# Reading a nanobody interface through its side-chain swaps

The target is a Peptidase S24/S26A/S26B/S26C domain-containing protein from Nitrospirota.

Target sequence: MLLRTPPIKPERLGKANYFALRVRGDSMIGAGINEDDHVIVQQQETARNGDIVVALLGDETTVKFLRISGKELFLEAANPAYPPIPFTAKAHEPKILGRVVGLYRSIP

Starting nanobody, numbered sequentially along the chain: DVQLVESGGGLVHPGGSLRLSCAASGRTSIIKIMGWFRQAPGKDREFVAAIRWSDGSTYYADSVQGRFTISRDNDKNSVYLQMNSLKPEDTAVYYCAANSIALLVLNDEYYSYWGRGTQVTVSS

Folding the sequences together gives this model.
């Protein structure tokens, strides 16, 4: 689960816009993304297999791997405590908000 | 289930234009996204453009942005690719593709429905 406080103001680099989101929870700890890190996100609606994406599922945002297995598409955590989330088109039309391209971590 | 048929390919000089069409038939109500891929000889098949059926939003590969325009006709279950300012690098077989989930994933294995392809050749 991601929280948006405080976001890094989007910055144009070439033809892309970027923003940051503060990470809540531990679903991506196996990918080195810890609670309270800020992920740097390239704003885009596109994705490829293996990207770490920020996805909107209903009213919640989440950071996960995008995975394609056979003809199935799902969001995968980097933490075995979290089951994969298959994409379905019915009641909750999921959206990709961007691709994670970096992170920064505050040293308390 | 769903059938996709492309048309409109051909030979054109650099700087020229072509318009590709793709008509869907069968269980077309399940289609949520349609688009185009292309494959040049000796290369992997690559994403070109897509349109989301629900809201008509469009997406383009960087290599064609500003030159190609995807559009749709809901009544005919068809999409079109207007290709302007064509370059020799655009020479490829162009495939229509569709999927039942409206996510824009650029990997070709994501798409469940494919046409047989139409050849586009850009040559002096």
């Amino acid at each position: 689960m991601l929280l948006r406080t405080p976001p890094i103001k989007p910055e144009r680099l070439g033809k892309a816009n970027y923003f940051a989101l503060r990470v809540r929870g531990d679903s991506m700890i196996g990918a080195g993304i810890n609670e309270d890190d800020h992920v740097i996100v390239q704003q885009q609606e596109t994705a490829r297999n293996g990207d770490i994406v920020v996805a909107l599922l209903g009213d919640e945002t989440t950071v996960k791997f995008l995975r394609i297995s056979g003809k199935e598409l799902f969001l995968e955590a980097a933490n075995p405590a979290y089951p994969p989330i298959p994409f379905t088109a019915k009641a909750h039309e999921p959206k990709i908000l961007g691709r994670v391209v970096g992170l920064y971590r505050s040293i308390p | 289930d769903v059938q996709l048929v492309e048309s409109g390919g051909g030979l054109v000089h650099p700087g020229g234009s072509l318009r590709l069409s793709c008509a869907a038939s069968g269980r077309t109500s399940i289609i949520k996204i349609m688009g185009w891929f292309r494959q040049a000889p000796g290369k992997d098949r690559e994403f070109v453009a897509a349109i989301r059926w629900s809201d008509g939003s469009t997406y383009y590969a960087d290599s064609v942005q500003g030159r190609f325009t995807i559009s749709r006709d809901n009544d005919k279950n068809s999409v079109y690719l207007q290709m302007n300012s064509l370059k020799p690098e655009d020479t490829a077989v162009y495939y229509c593709a569709a999927n039942s989930i409206a996510l824009l994933v650029l990997n070709d294995e994501y798409y469940s429905y494919w046409g047989r392809g139409t050849q586009v050749t850009v040559s002096s």

Every structure and outcome here comes from computer prediction, with nothing measured in an experiment.

## The CDR2 and CDR3 loops

Round 1 swaps binder Ser54 to Gly in CDR2 and Ala102 to Tyr in CDR3. Both original residues only graze target Glu93. Predicted affinity decreases, and the starting design remains the current lead. The variant has no reliable placement on the target. Glycine may loosen its loop or tyrosine may crowd the edge of the site, but the effects cannot be separated.

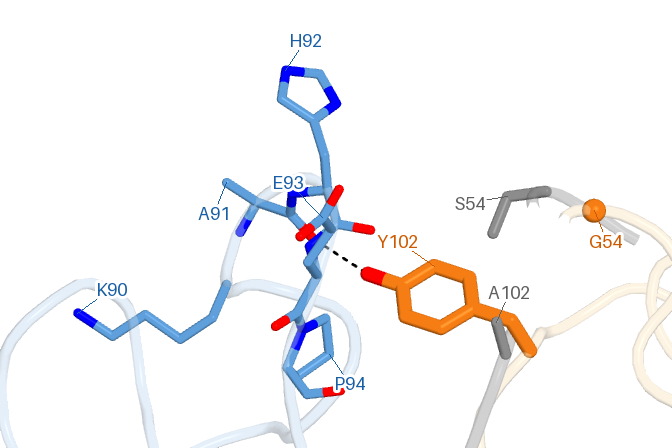
Binder Ser54 to Gly and Ala102 to Tyr near target Glu93 and Pro94, with old side chains in gray, new ones in orange and target residues in blue. In every panel, a dashed line is a polar contact in that particular model; only those that persist from model to model count as bonds in the text.

Round 2 changes binder Leu103 to Val and Val105 to Phe. Leu103 rests against target Phe87, Pro94 and Lys95, while Val105 meets target Leu66 and Leu73. Computed binding goes down sharply, and no trustworthy complex emerges. Shortening one side chain while enlarging the other probably spoils the fit to this largely hydrophobic surface.

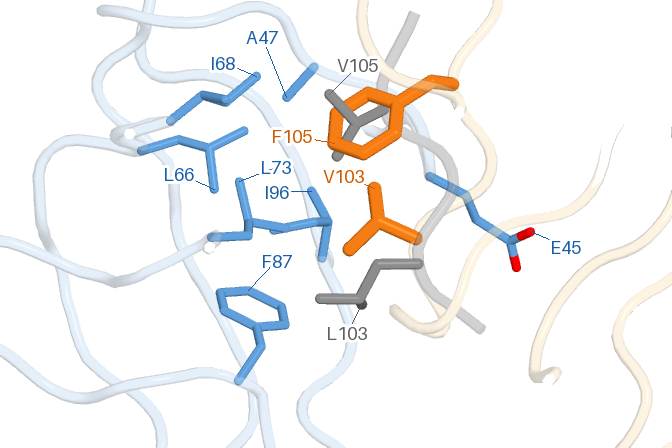
Binder Leu103 to Val and Val105 to Phe, with target Leu66, Leu73, Phe87 and Ile96.

In round 3, binder Tyr110, which lies against target Leu73, becomes Phe. Predicted affinity is essentially unchanged, so the current lead keeps Tyr. Phenylalanine makes the same contact, suggesting that the ring matters more than its hydroxyl.

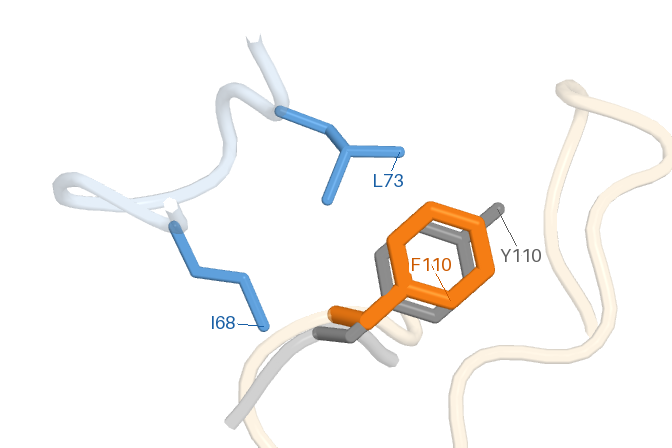
Binder Tyr110 to Phe beside target Ile68 and Leu73.

Round 4 swaps binder Asn107 to Gln. The asparagine nestles among target Arg48, Asn49 and Ile68 and hydrogen-bonds to the Asn49 backbone. The variant is a far poorer predicted binder, with an uncertain position on the target. Glutamine offers the same amide on a longer stalk, which likely overshoots that backbone partner.

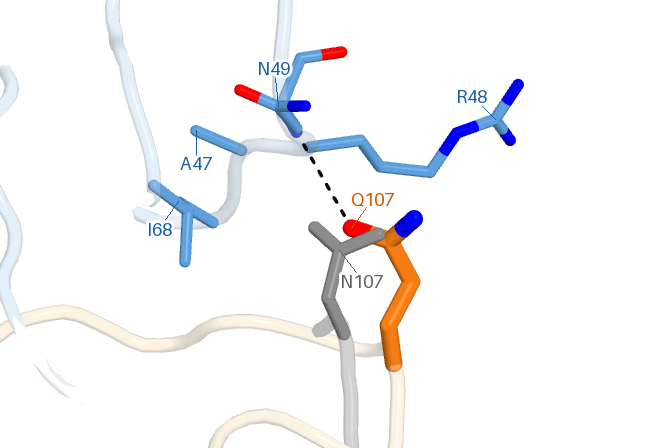
Binder Asn107 to Gln among target Arg48, Asn49 and Ile68.

Round 5 changes only binder Leu103 to Trp, at the contact with target Phe87, Pro94 and Lys95. Predicted affinity decreases steeply. No dependable binding geometry is found, plausibly because the broad, rigid indole cannot fit where leucine does.

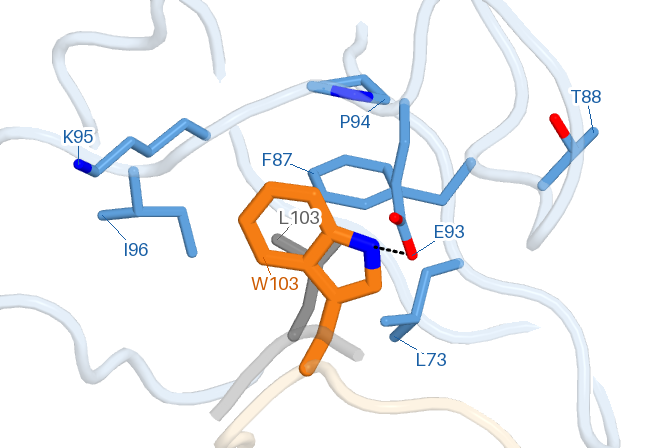
Binder Leu103 to Trp near target Phe87, Pro94, Lys95 and Ile96.

Round 6 pairs binder Leu104 to Asn with Leu106 to Val. Both leucines touch target Thr46 and form backbone hydrogen bonds with target Ala47, and Leu106 also reaches target Arg48. Computed binding goes down a long way, leaving the arrangement of the complex unresolved. A more polar residue and a shorter one may strip away the nonpolar cover around those bonds.

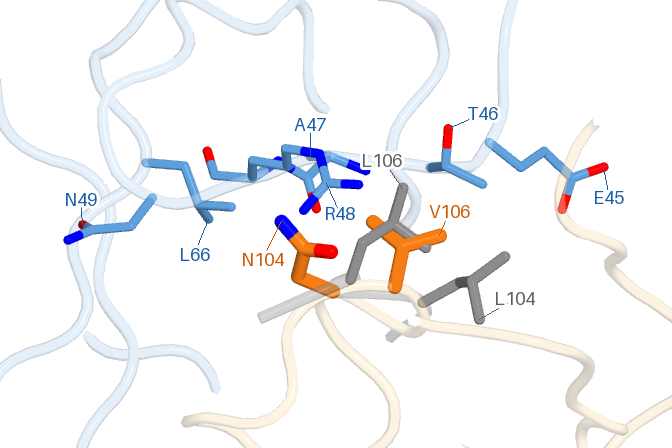
Binder Leu104 to Asn and Leu106 to Val, overlaid on the earlier design's pose, near target Thr46, Ala47 and Arg48.

In round 7, the swaps are binder Arg52 to Asn and Leu106 to Met. Arg52 forms a salt bridge with target Glu45, and Leu106 lies along target Thr46 to Arg48. This is a much poorer predicted binder that cannot be placed reliably. Neutral asparagine cannot supply the salt bridge, though the more flexible methionine could also contribute.

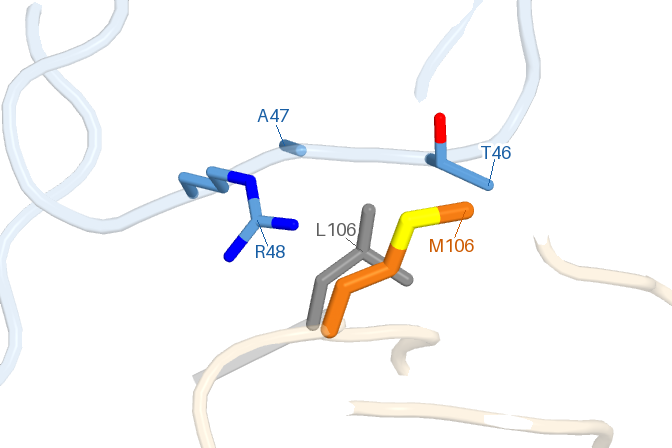
Binder Leu106 to Met, overlaid on the earlier design's pose, beside target Thr46, Ala47 and Arg48.

## Around target Glu45, Thr46 and Leu73

Round 8 swaps binder Val105 to Ile, where valine touches target Leu66 and Leu73. Predicted affinity increases, and this variant becomes the current lead. Isoleucine stays against Leu73 but no longer touches Leu66, so the contacts do not explain the gain. It may help to add a little hydrophobic bulk while keeping valine's branch at the beta carbon, next to the backbone.

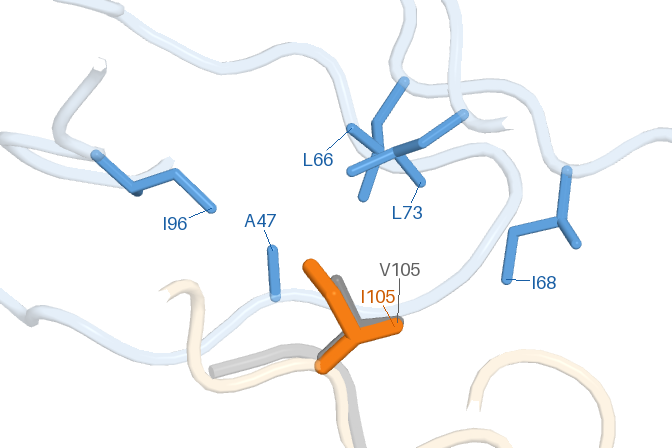
Binder Val105 to Ile among target Leu66, Ile68 and Leu73.

Round 9 combines binder Tyr59 to Phe with Leu104 to Ile. Tyr59 leans on target Glu45 and hydrogen-bonds to it, while Leu104 touches target Thr46 and bonds to Ala47 backbone to backbone. Computed binding goes up, and both swaps join the current lead. Phe59 gives up the hydrogen bond but lies against both Glu45 and Thr46. Ile104 keeps leucine's contacts, and binder Leu103 now reaches target Leu73. Closer nonpolar packing may be responsible, but neither swap can be credited alone.

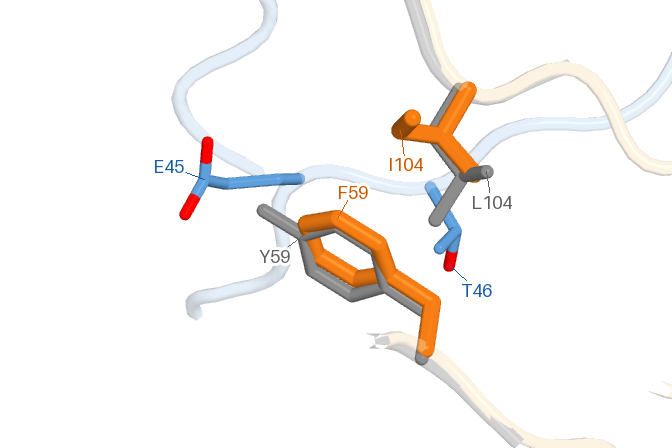
Binder Tyr59 to Phe and Leu104 to Ile beside target Glu45 and Thr46.

Round 10 changes binder Leu103 to Phe and Tyr111 to Phe. Leu103 now sits among target Leu73, Phe87, Pro94, Lys95 and Ile96, and the Tyr111 backbone hydrogen-bonds to target Lys71. Predicted affinity decreases greatly. Phe111 preserves its bond and binder Tyr110 picks up Lys71, but Phe103 retains only Phe87 and Pro94. Together with the tryptophan result, this suggests that aromatic rings fit poorly at 103.

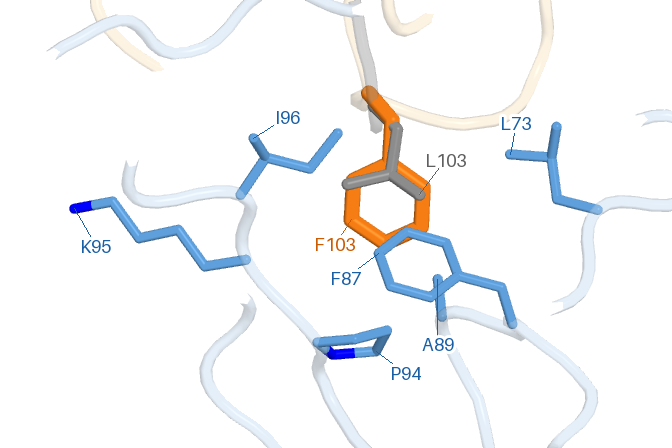
Binder Leu103 to Phe near target Leu73, Phe87, Pro94, Lys95 and Ile96.

Round 11 returns binder Phe59 to Tyr and swaps Ile104 to Lys. Phe59 covers target Glu45 and Thr46, while Ile104 touches Thr46 and bonds to the Ala47 backbone. The result is a far poorer predicted binder with no convincing orientation. Earlier designs accommodate Tyr59, so the likelier cause is the long, charged lysine at a nonpolar contact.

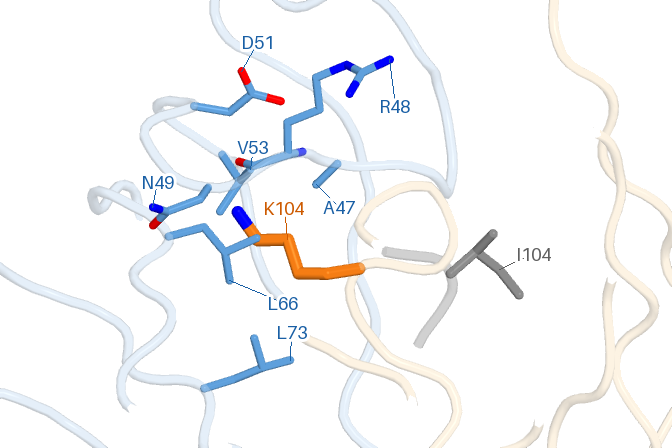
Binder Ile104 to Lys, overlaid on the earlier design's pose, with target Ala47, Arg48, Asn49 and Asp51.

In round 12, binder Ile104 becomes Pro, at the same contact with target Thr46 and Ala47. Computed binding holds about level, and the current lead retains Ile. Proline has no backbone NH to donate, and its hydrogen bond to Ala47 is absent. It touches target Glu45 as well as Thr46, however, and binder Leu106 gains contact with Ala47. This packing, perhaps with a stiffer loop, may offset the loss.

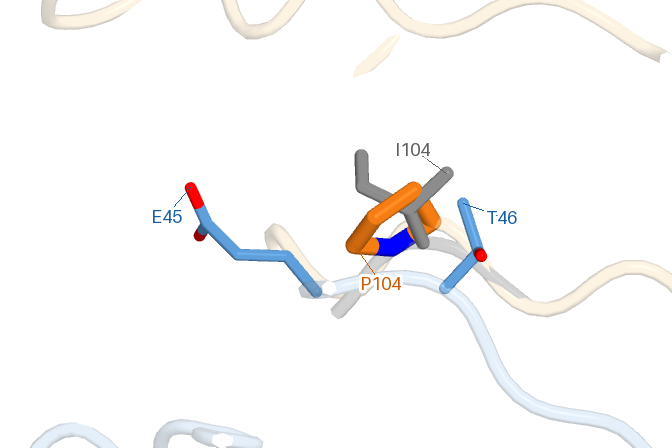
Binder Ile104 to Pro beside target Glu45 and Thr46.

Round 13 swaps binder Ile104 to Val and Ile105 to Leu. Ile104 meets target Thr46 and Ala47, and Ile105 rests on target Leu73. Computed binding goes down markedly. Yet Val104 keeps its contacts, and Leu105 spreads across target Ala47, Leu66, Ile68 and Leu73, so lost contacts are no explanation. Losing the beta branch at 105 might alter the loop's shape, although the smaller Val104 could matter too.

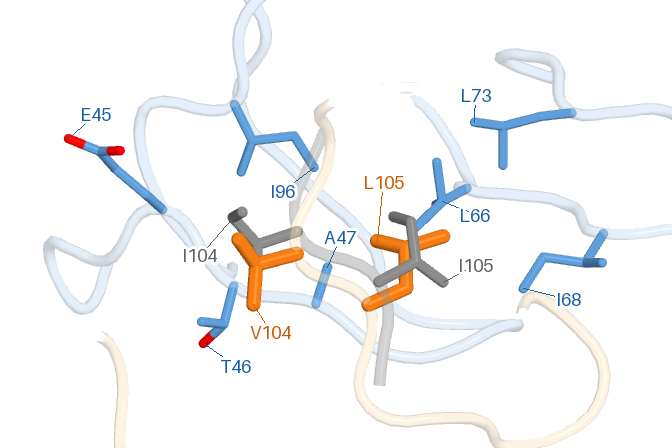
Binder Ile104 to Val and Ile105 to Leu, with target Thr46, Ala47, Leu66, Ile68 and Leu73.

## Along the target's Glu45–Asn49 and Ile68–Leu73 segments

Round 14 changes binder Asn107 to Asp and Tyr111 to Trp. Asn107 sits among target Arg48, Asn49 and Ile68, bonded to the Asn49 backbone, and Tyr111 bonds through its own backbone to target Lys71. The variant is a better predicted binder and takes over as the current lead. Both new residues preserve these contacts, and binder Tyr110 now also lies against Lys71. Aspartate keeps asparagine's length, unlike glutamine, and its negative charge may suit nearby Arg48. No salt bridge appears, though, and tryptophan could share in the gain.

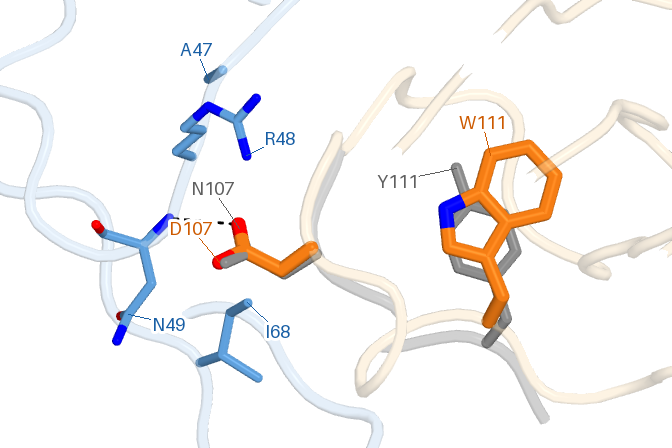
Binder Asn107 to Asp and Tyr111 to Trp, with target Arg48, Asn49 and Ile68.

In round 15, binder Ile104 goes to Arg and Leu106 to Gln. Both original residues touch target Thr46 and bond to the Ala47 backbone, with Leu106 extending to target Arg48. Predicted affinity decreases heavily, and the nanobody's placement becomes doubtful. As in rounds 6 and 11, polar or charged side chains seem ill suited to this stretch.

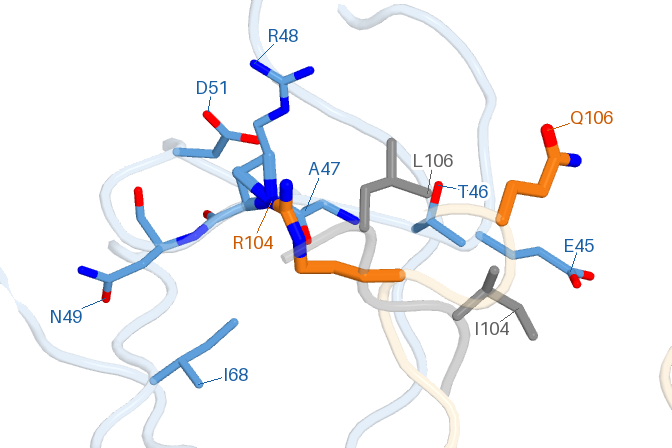
Binder Ile104 to Arg and Leu106 to Gln, overlaid on the earlier design's pose, near target Thr46, Ala47 and Arg48.

Round 16 swaps binder Leu106 to Ser and Glu109 to His. Leu106 covers target Thr46 and Arg48 and bonds to Ala47, while Glu109 touches target Ile68 and bonds through its backbone to target Lys71. This makes a much poorer predicted binder. The backbone hydrogen bonds survive, but both positions lose their side-chain packing, suggesting that those bonds are not enough by themselves.

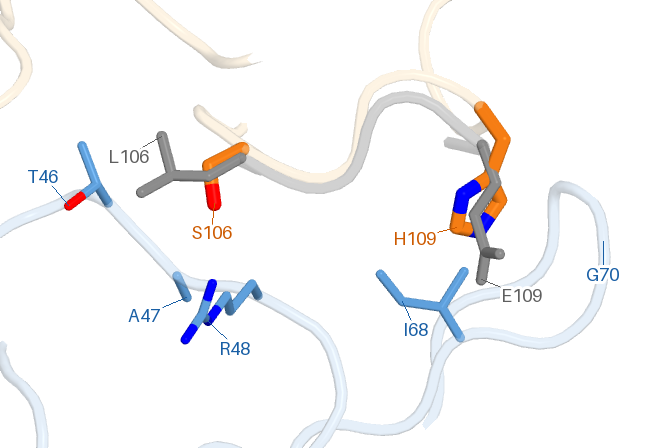
Binder Leu106 to Ser and Glu109 to His, with target Thr46, Arg48 and Ile68.

Round 17 changes binder Phe59 to Leu, replacing the ring that spans target Glu45 and Thr46. Computed binding goes down substantially. Leucine touches only Glu45. Since tyrosine and phenylalanine both appear in leading designs, this site probably favors a broad, flat ring over hydrophobicity alone.

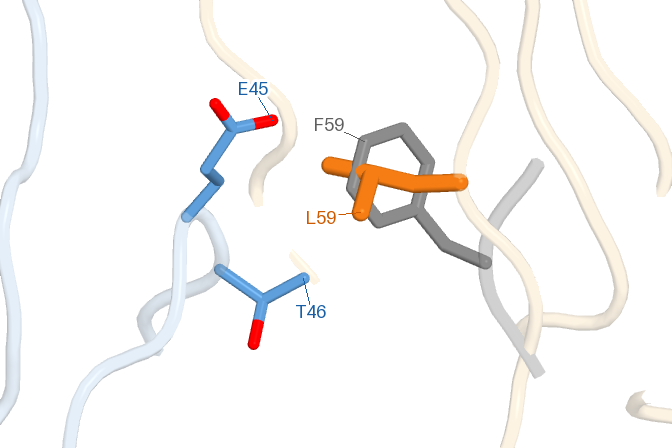
Binder Phe59 to Leu beside target Glu45 and Thr46.

Round 18 pairs binder Ile105 to Leu with Tyr110 to Arg. Ile105 touches target Leu73, and Tyr110 lies across target Ile68, Lys71 and Leu73. Predicted affinity decreases by a wide margin. Leu105 adds Ile68, while Arg110 hydrogen-bonds to the Lys71 backbone but leaves Leu73. The changes spread along the loop. Binder Ala102 gains a backbone bond to target Glu93, Leu103 trades target Lys95 for Leu66, Asp107 stops packing against target Asn49, and Glu109 loses its bond to Lys71. The loop seems to sit differently, and either swap could be responsible.

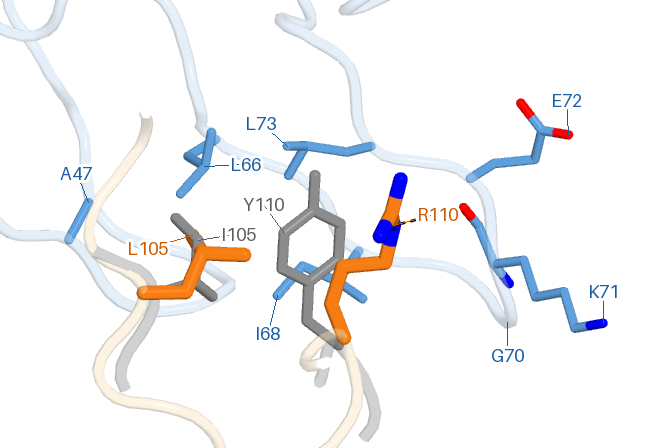
Binder Ile105 to Leu and Tyr110 to Arg, with target Ile68, Lys71 and Leu73.

## The interface as a whole

The best design is the current lead from round 14, a far better predicted binder than the start, with a confidently modelled interface. It carries Tyr59 to Phe, Leu104 to Ile, Val105 to Ile, Asn107 to Asp and Tyr111 to Trp.

Best design: DVQLVESGGGLVHPGGSLRLSCAASGRTSIIKIMGWFRQAPGKDREFVAAIRWSDGSTFYADSVQGRFTISRDNDKNSVYLQMNSLKPEDTAVYYCAANSIALIILDDEYWSYWGRGTQVTVSS

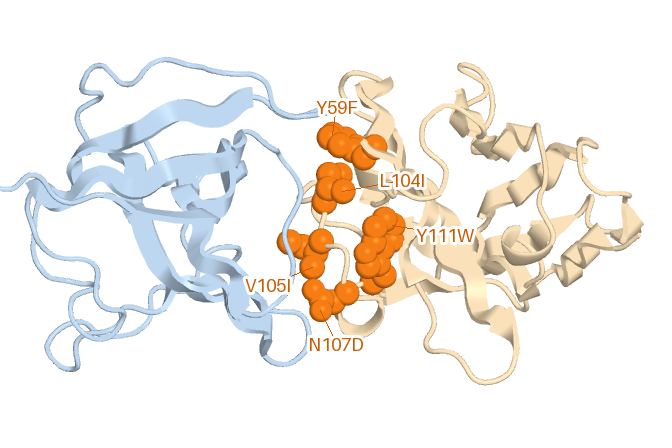
The whole final complex, with the target in pale blue, the binder in pale orange and side chains that differ from the start as orange spheres.

CDR3 carries most of the interface, and the predictions favor a run of aliphatic side chains at binder positions 103 to 106. Leu103 fits against target Phe87 and Pro94 to Ile96, and beta-branched Ile105 meets target Leu73. Ile104 and Leu106 cover target Thr46 while bonding to the Ala47 backbone, with proline tolerated at 104. Binder position 107 suits a short polar residue, Asp or Asn, that can reach the target's Asn49 backbone. A ring at binder position 110 covers Leu73, and the backbones of binder Glu109 and Trp111 hold target Lys71.

Outside CDR3, the predictions favor an aromatic ring at binder position 59 over target Glu45 and Thr46. The best design also keeps binder Arg52 paired with Glu45 and rests framework Gln65 against target Lys15.

The clearest swaps to avoid, each tested alone, are Trp at binder position 103, Gln at 107 and Leu at 59. Paired swaps also argue against Phe or Val at 103, polar or charged residues at 104, Leu or Phe at 105, and replacing Arg52 or Leu106. Overall, the predictions favor closely matched side-chain shapes that preserve the loop's packing along with its backbone hydrogen bonds.